Student: What is the target, and where does the binder sit?

Tutor: It is a DUF4367 domain-containing protein from Eubacteriales, possibly just one domain. The site spans a largely hydrophobic N-terminal helix, several loops and nearby strands. Nothing here has been made or assayed; all structures and outcomes are computed.

Student: The target sequence is MVLMTTLSLPIALAQQGTAIGLPSPIFEATAEEAAKASGTFGAKLPEGAMDISYSYIKGKDRPVIFQVIFTWEEAKCSIRVFKGTQIEDLSGMFYPWAYDEEITIGVYPSHVMYNEGEVGVVIWYDEHNELVYNASIEGDVTLEKLMDLAIVNTK

The starting 91-residue minibinder is QNALDLIYQLDAAEDQVEKAKDKEEAEEIFKNLLEFIAEVLEKFGNEKLIEKLQKPFEKAIEKFMEKAKDKEEAVKRFEELVKEVKKKLKR

Predicted starting complex, target first:
Amino acid sequence: MVLMTTLSLPIALAQQGTAIGLPSPIFEATAEEAAKASGTFGAKLPEGAMDISYSYIKGKDRPVIFQVIFTWEEAKCSIRVFKGTQIEDLSGMFYPWAYDEEITIGVYPSHVMYNEGEVGVVIWYDEHNELVYNASIEGDVTLEKLMDLAIVNTK
Amino acid sequence: QNALDLIYQLDAAEDQVEKAKDKEEAEEIFKNLLEFIAEVLEKFGNEKLIEKLQKPFEKAIEKFMEKAKDKEEAVKRFEELVKEVKKKLKR
């Protein structure tokens, strides 16, 4: 396939170079450090979350993103939180979505996108605090699991 | 890990290339970015992401192999790649 041929070319170039000399935009942190860097309250995790790691992601003229990565229900999950004034997808999940709907979770306008059993994202916007949340699941995703991640983080 | 990380990584790489001392350093940074994009496509690429980035990436490799005449040209080519990739990922 042409797509595989394209990937083969970059691999050959990478082997000649061997080292990746780019600065990382991701900074490992404690929950408190990541919340401070992003100007957010961080995120709450569901019961049973394991392998928890926190970080923040910095760009140029873009919001600093609080990130927590964890394992939950045997799937790799993340919750990203950043300052914003509207629903915005900064989840990094770049898929054609089989389910893609705007819904309301509690009082929050939300956007849910998922391919059941494979990968999904729920986005909600807290207008009062001007915070945008992106929660994602890579693995055995269901609408209920995505909503559970959002509900834990709504008041 | 994903397309969002690529955009933020591109921001970090732009800052690095703007601080390059000479053409050789700018071209090394450009090569490193090409290697990073290749790795992202290999490890995280799905059909849609590959479709969006394949052409800009192939064009960037071609430009890299042509070698720039000076630092300013090397930086310009780098920034053109970054702009195109960001544009394709915005959707």
């Amino acid at each position: 396939m042409v797509l595989m041929t394209t990937l083969s070319l970059p691999i050959a170039l990478a082997q000649q170079g061997t080292a990746i000399g780019l600065p990382s935009p991701i900074f490992e942190a404690t929950a408190e450090e990541a919340a401070k860097a992003s100007g957010t309250f961080g995120a709450k995790l569901p019961e049973g979350a394991m392998d928890i790691s926190y970080s923040y992601i910095k760009g140029k003229d873009r919001p600093v993103i609080f990130q927590v990565i964890f394992t939950w229900e045997e799937a790799k999950c993340s919750i990203r939180v950043f300052k914003g004034t509207q629903i915005e997808d900064l989840s990094g999940m770049f898929y054609p979505w089989a389910y893609d709907e705007e819904i309301t979770i509690g009082v929050y306008p939300s956007h849910v996108m998922y391919n059941e059993g494979e990968v999904g994202v729920v986005i909600w916007y807290d207008e009062h605090n001007e915070l945008v949340y992106n929660a994602s699941i890579e693995g055995d995703v269901t609408l209920e699991k995505l909503m559970d991640l959002a509900i834990v983080n709504t008041k | 890990q994903n397309a969002l990380d690529l955009i933020y990584q591109l921001d970090a790489a732009e800052d690095q290339v703007e601080k390059a001392k000479d053409k050789e350093e700018a071209e090394e940074i450009f090569k490193n970015l090409l290697e990073f994009i290749a790795e992202v496509l290999e490890k995280f690429g799905n059909e849609k992401l590959i479709e969006k980035l394949q052409k800009p990436f192939e064009k960037a490799i071609e430009k890299f192999m042509e070698k720039a005449k000076d630092k300013e040209e090397a930086v310009k080519r780098f920034e053109e790649l970054v702009k195109e990739v960001k544009k394709k990922l915005k959707r």

What does Asn2→His/Ala3→Glu do to this binder?

Tutor: The mutant is a poorer predicted binder and is not carried forward. Binder Ala3 lay against target Phe94, while Asn2 grazed target Gly92 and Met93. A charge may be unwelcome beside that aromatic ring, but the mutant cannot be placed reliably.

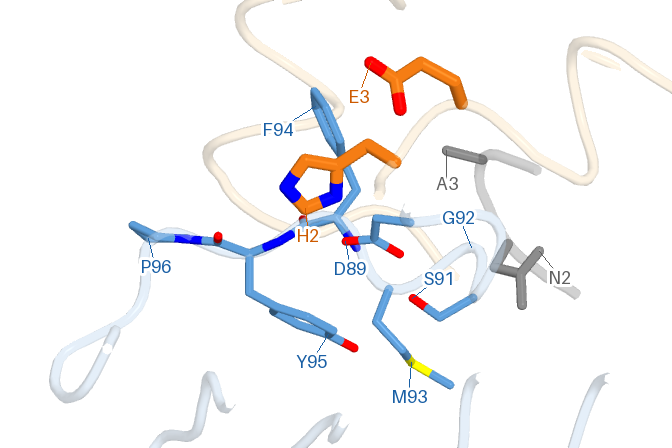
Asn2→His/Ala3→Glu on the earlier pose near target Gly92, Met93 and Phe94, with old side chains gray, new ones orange and target residues blue. These views use one predicted model apiece and draw its polar contacts as dashes; the text follows the consensus of the predictions, so the two can differ.

Student: And Tyr8→Glu/Glu18→Leu?

Tutor: That is expected to reduce affinity sharply. Binder Tyr8 nestled among target Pro25, Ile57, Lys58, Gly59, Arg62 and Ile65 and hydrogen-bonded to the target's Pro63 backbone. Binder Glu18 formed a salt bridge with target Lys60. No dependable pose emerges, and either swap could be responsible.

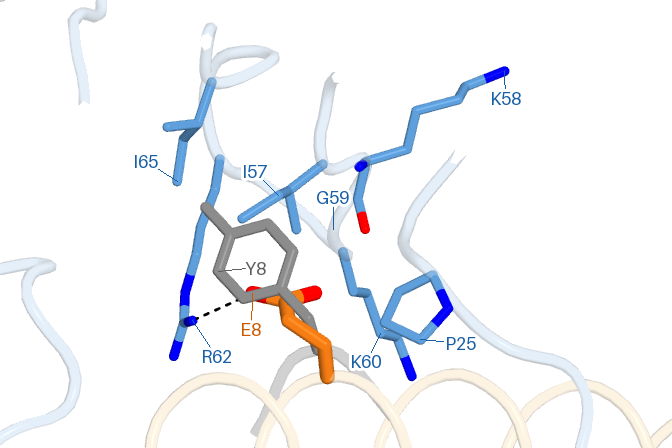
Tyr8→Glu among target Pro25, Ile57, Arg62 and Ile65.

Student: What about Leu34→Phe/Phe36→Asn?

Tutor: Predicted binding is poorer, with an uncertain pose. In the binder's second helix, Leu34 rested on target Leu13 and Phe36 on target Leu22. Enlarging one hydrophobic side chain and making the other polar may spoil that fit.

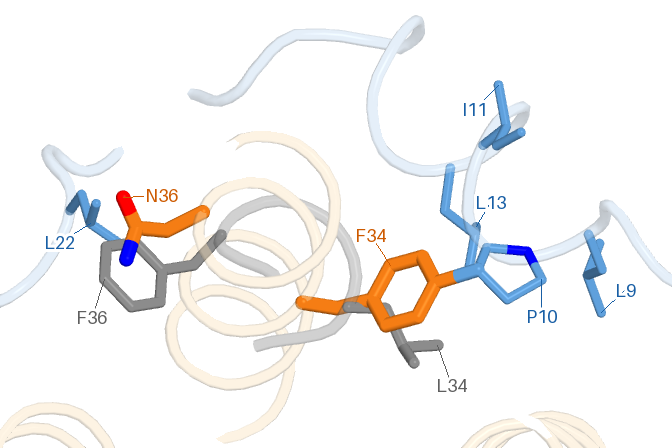
Leu34→Phe/Phe36→Asn near target Leu13 and Leu22.

Student: How does Tyr8→Phe/Lys52→Met fare?

Tutor: Predicted affinity is about unchanged, so the starting design stays. Binder Phe8 keeps most of the tyrosine's packing without its hydrogen bond, suggesting that the ring matters more than the hydroxyl. Binder Met52 newly reaches target Phe94, while some packing elsewhere is lost.

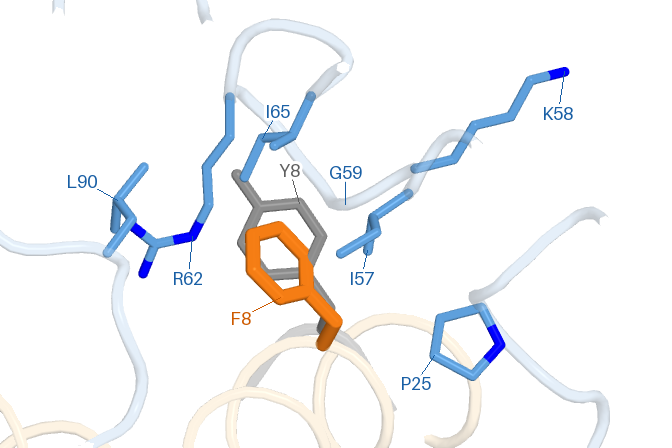
Tyr8→Phe among target Pro25, Ile57, Arg62 and Ile65.

Student: And Glu39→Lys/Ile50→Pro?

Tutor: It is a much poorer predicted binder, with no trustworthy pose. Neither original residue touched the target consistently, so contacts don't explain it. Proline may disrupt the binder's third helix.

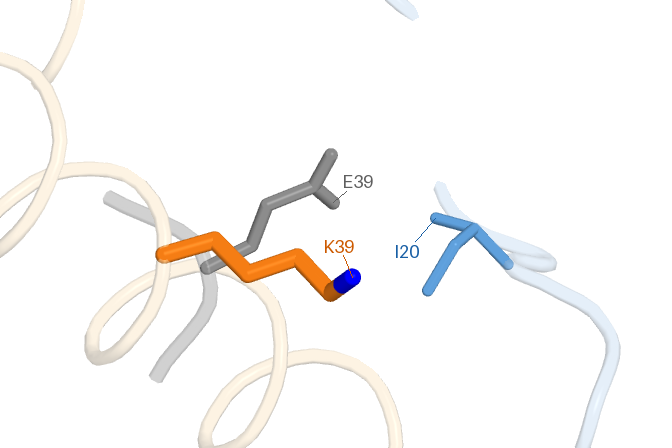
Glu39→Lys on the earlier pose, with target Ile20.

Student: What comes of Ala3→Ser/Phe44→Gln?

Tutor: This pair is expected to enhance affinity and becomes the best design so far. Binder Phe44 had no lasting contact, whereas Gln44 hydrogen-bonds to the backbone of target Gly92, Phe94 and Tyr95 and packs along that loop. An amide can both donate and accept hydrogen bonds, which plausibly suits exposed backbone. Binder position 3 also trades packing on target Phe94 for a backbone hydrogen bond to target Arg80, so the credit cannot be divided.

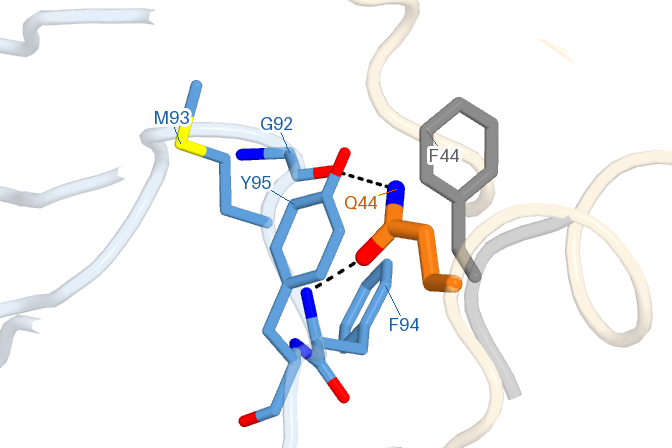
Phe44→Gln beside target Gly92 through Tyr95, with the old binder laid onto the new pose.

Student: From there, Leu4→Tyr/Ala12→Val?

Tutor: The result is a better predicted binder, and both swaps are kept. Binder Ala12 touched target Pro25; the larger Val12 covers target Pro23 too, perhaps filling the space more snugly. Binder position 4 leaves target Ile26 and only brushes target Gly92, while binder Ile7 picks up target Phe94.

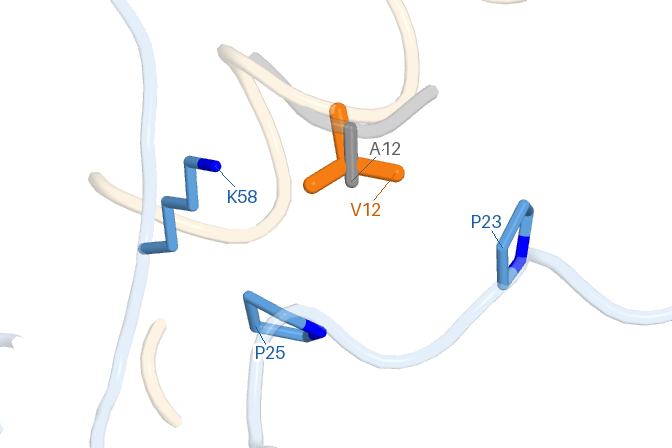
Ala12→Val beside target Pro23 and Pro25.

Student: What about Asp11→Met/Glu58→Lys?

Tutor: Expect a large drop in affinity. Binder Asp11 made a salt bridge with target Arg62 and a hydrogen bond to the target's Lys60 backbone. Methionine makes neither, and the pose moves. This basic loop probably prefers an acidic partner, though the charge reversal at binder position 58, which holds no steady contact, could contribute.

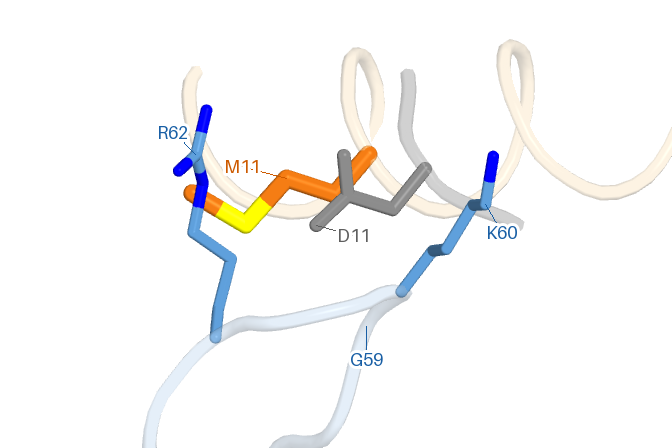
Asp11→Met beside target Gly59, Lys60 and Arg62.

Student: And Glu51→Ile/Phe57→Tyr?

Tutor: The mutant is a poorer predicted binder. Binder Phe57 leaned on target Leu9, but Tyr57 finds no stable partner as the binder shifts. A hydroxyl may suit that hydrophobic helix badly. Binder position 51 has no regular contact either way.

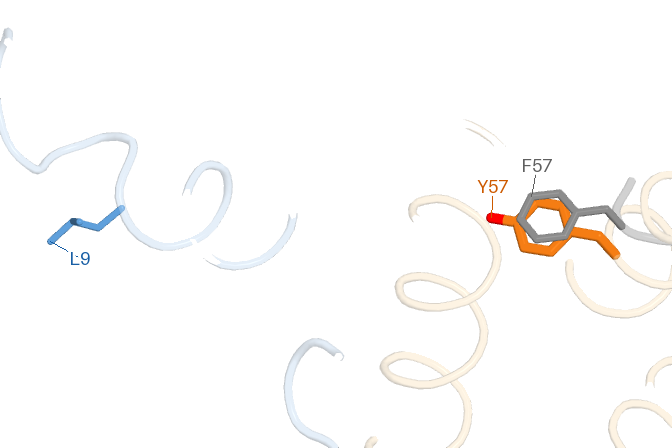
Phe57→Tyr near target Leu9.

Student: What happens with Gln9→Ala/Gln44→Ala?

Tutor: Affinity is predicted to fall steeply. Binder Gln9 packed against target Leu22 and hydrogen-bonded to the target's Pro23 backbone, while Gln44 held the target's Phe94 loop. Both alanines merely skim the surface, presumably lacking the reach and the amide those bonds need.

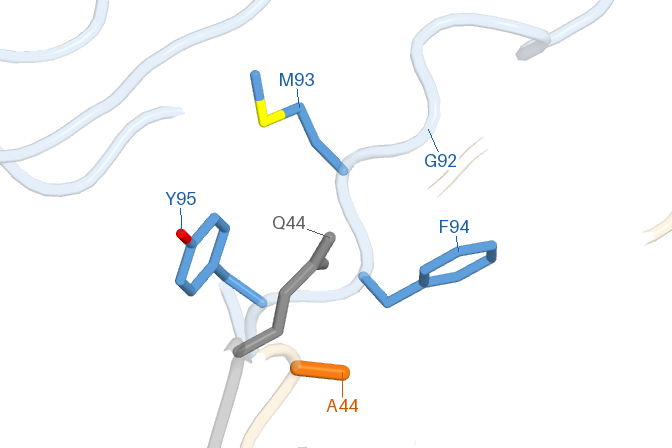
Gln44→Ala beside target Gly92 through Tyr95.

Student: And Tyr8→Val/Leu33→Asn?

Tutor: This is a far poorer predicted binder. In a shifted pose, binder Val8 reaches only target Ile26 and Ile57, apparently too small to replace the ring. Binder position 33 loses its packing on target Leu22, and binder Gln9 loses its hold too.

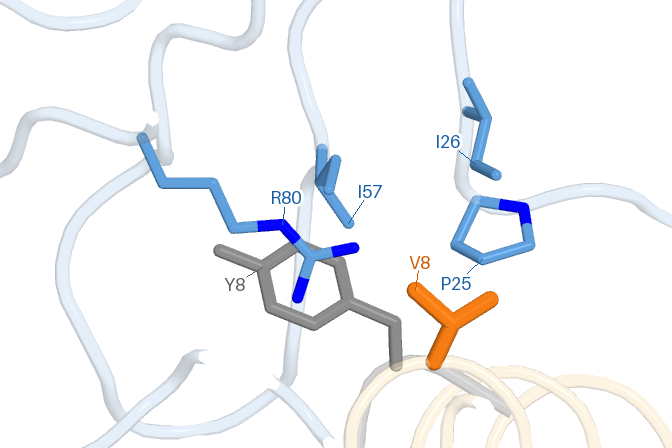
Tyr8→Val near target Pro25, Ile26 and Ile57, with the old binder laid onto the new pose.

Student: How about Lys31→Glu/Glu42→Lys?

Tutor: Predicted binding stays roughly level, and the swaps are not kept. Binder position 31 loses its contact with target Leu13, and Lys42 just grazes target Leu7, where the glutamate had no steady partner. The pose shifts, but neither charge seems essential here.

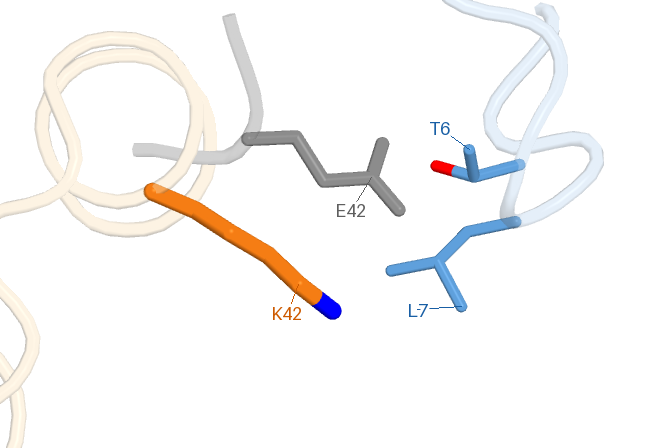
Glu42→Lys near target Thr6 and Leu7.

Student: And Tyr8→Leu/Gly45→Trp?

Tutor: They are expected to reduce affinity greatly, leaving no reliable pose. Leucine may be a poor substitute for the flat ring at binder position 8. Alternatively, tryptophan may crowd the binder loop where Gly45 lightly touched target Pro96.

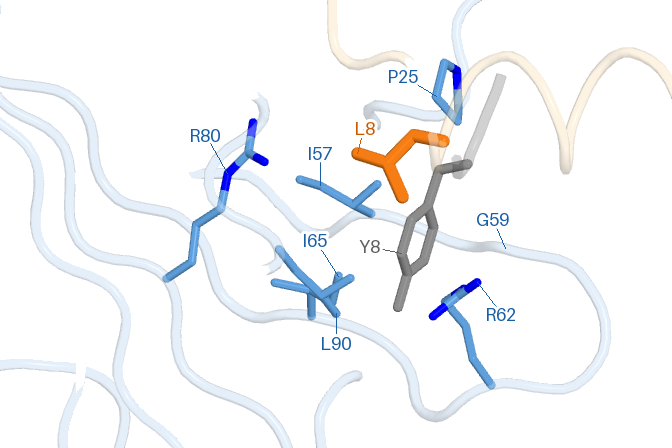
Tyr8→Leu among target Pro25, Ile57, Arg62 and Ile65.

Student: What does Asp5→Ser/Lys31→Ile do?

Tutor: It gives a much better predicted binder, now the best design so far. Binder position 31 moves from target Leu13 to Pro10 and Ala14, a nonpolar patch that plausibly suits isoleucine. Binder Ser5 hydrogen-bonds to target Arg80 in place of the aspartate's salt bridge. Binder Tyr4 also gains a backbone hydrogen bond to that arginine and packs against target Gly92 and Met93. Either swap, or both, could drive the gain.

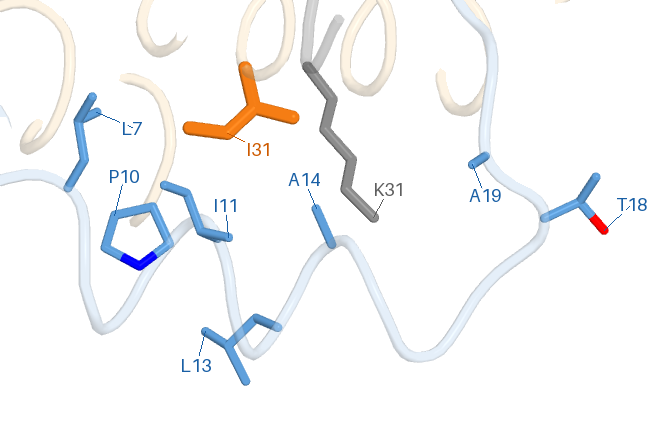
Lys31→Ile near target Pro10, Leu13 and Ala14.

Student: Then Gln9→Asp/Asn32→Ala?

Tutor: Predicted affinity drops heavily. Binder Asp9 touches target Pro25, giving up the glutamine's packing on target Leu22 and its bond to the target's Pro23 backbone. Binder Ala32 still meets target Leu22 but loses the asparagine's hydrogen bond to the target's Ile20 backbone.

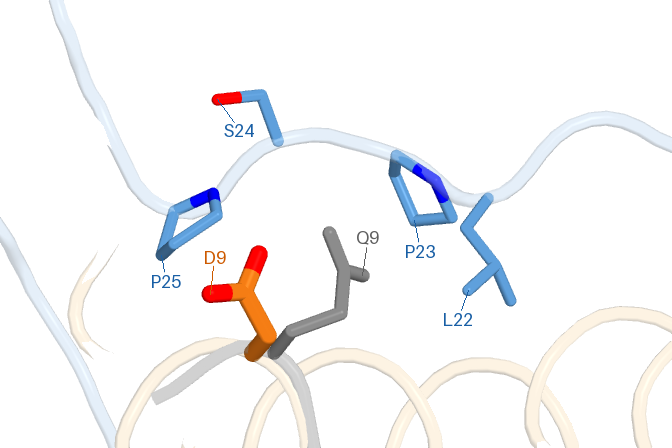
Gln9→Asp beside target Leu22 through Pro25.

Student: And Gln9→Asp/Glu14→Asp?

Tutor: That is also a much poorer predicted binder. Binder position 14 has no steady contact before or after, so suspicion falls on the shared Asp9. It is shorter than glutamine and cannot donate a side-chain hydrogen bond to a backbone carbonyl. In both mutants, binder Tyr4 also loses target Met93 and Tyr95.

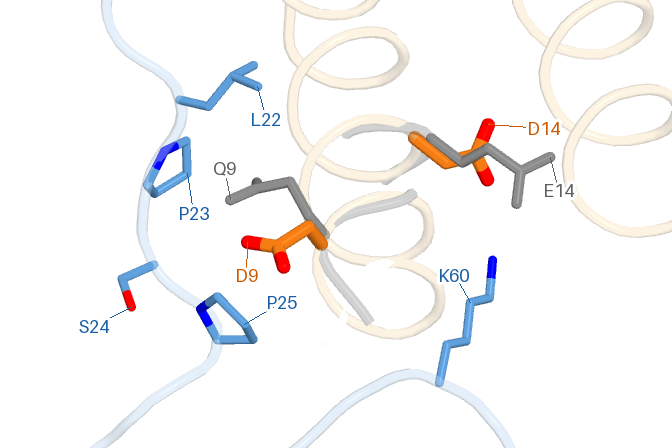
Gln9→Asp/Glu14→Asp near target Leu22, Pro23, Pro25 and Lys60.

Student: What about Tyr4→Gln/Glu25→Val?

Tutor: A large loss of affinity is expected, and the pose becomes unclear. Binder Tyr4 packed against target Gly92, Met93, Tyr95 and Glu138, hydrogen-bonding to the latter two. Glutamine probably cannot cover that surface, although replacing binder Glu25, which rested on target Ile20, may matter too.

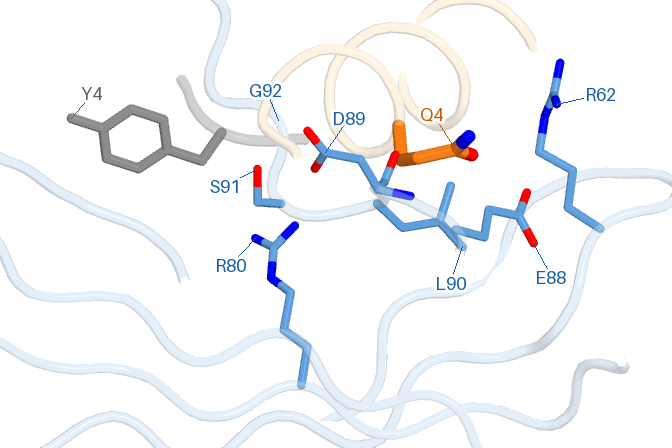
Tyr4→Gln on the earlier pose near target Arg80, Ser91 and Gly92.

Student: And Tyr4→Phe/Phe57→Asn?

Tutor: This mutant is a far poorer predicted binder, in a displaced pose. Binder Phe4 retains only the backbone hydrogen bond to target Arg80, suggesting that the hydroxyl helped seat the ring. However, binder position 57 also loses its packing on target Leu3 and Leu7, so the cause is ambiguous.

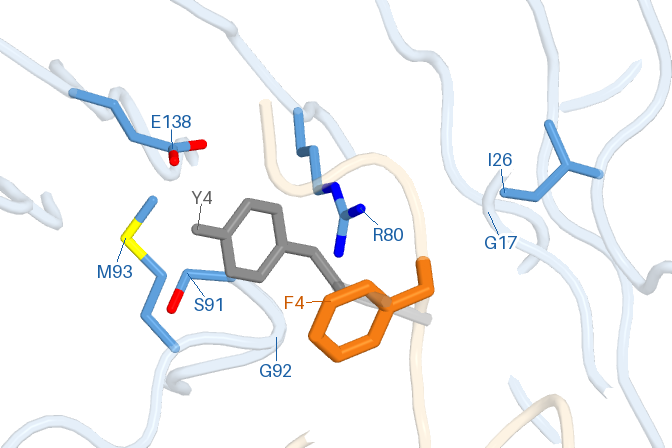
Tyr4→Phe near target Arg80, Gly92, Met93 and Glu138.

Student: Which design comes out best overall?

Tutor: The one carrying Ala3→Ser/Leu4→Tyr/Asp5→Ser/Ala12→Val/Lys31→Ile/Phe44→Gln. It is a far better predicted binder than the start, with a confidently modelled interface. Its sequence is QNSYSLIYQLDVAEDQVEKAKDKEEAEEIFINLLEFIAEVLEKQGNEKLIEKLQKPFEKAIEKFMEKAKDKEEAVKRFEELVKEVKKKLKR

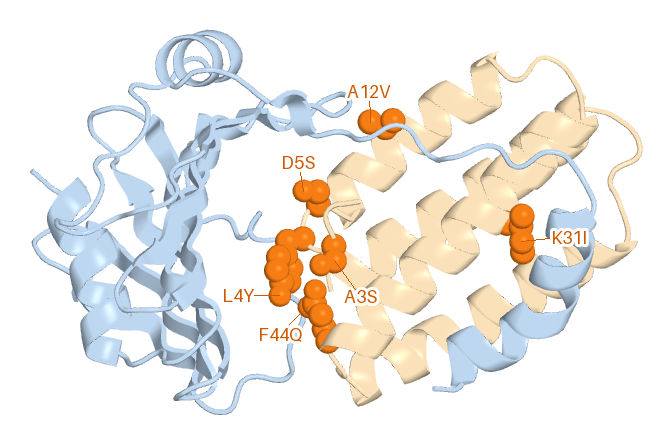
The final complex, with the target pale blue, the binder pale orange and side chains that differ from the start as orange spheres.

Student: So what does this target want from a binder?

Tutor: Since the swaps come in pairs, individual preferences are inferences. In the binder's first helix, the predictions favor an aromatic ring at position 8, against target Pro25, Ile57 and Ile65, and glutamine at 9 for the target's Pro23 backbone. They also favor aspartate at 11 for target Arg62, and valine at 12 over the target's prolines.

Around the target's Arg80 and Phe94 loop, they favor hydrogen-bonding binder residues: serine at 3 and 5, tyrosine at 4 and glutamine at 44. Hydrophobic Ile31 and Phe57 on the binder appear to suit the target's N-terminal helix.

The predictions argue against nonaromatic residues at binder position 8, shortening the glutamines at 9 and 44, removing the charge at 11 or the hydroxyl at 4, adding polarity at 36 or 57, and putting proline inside a helix.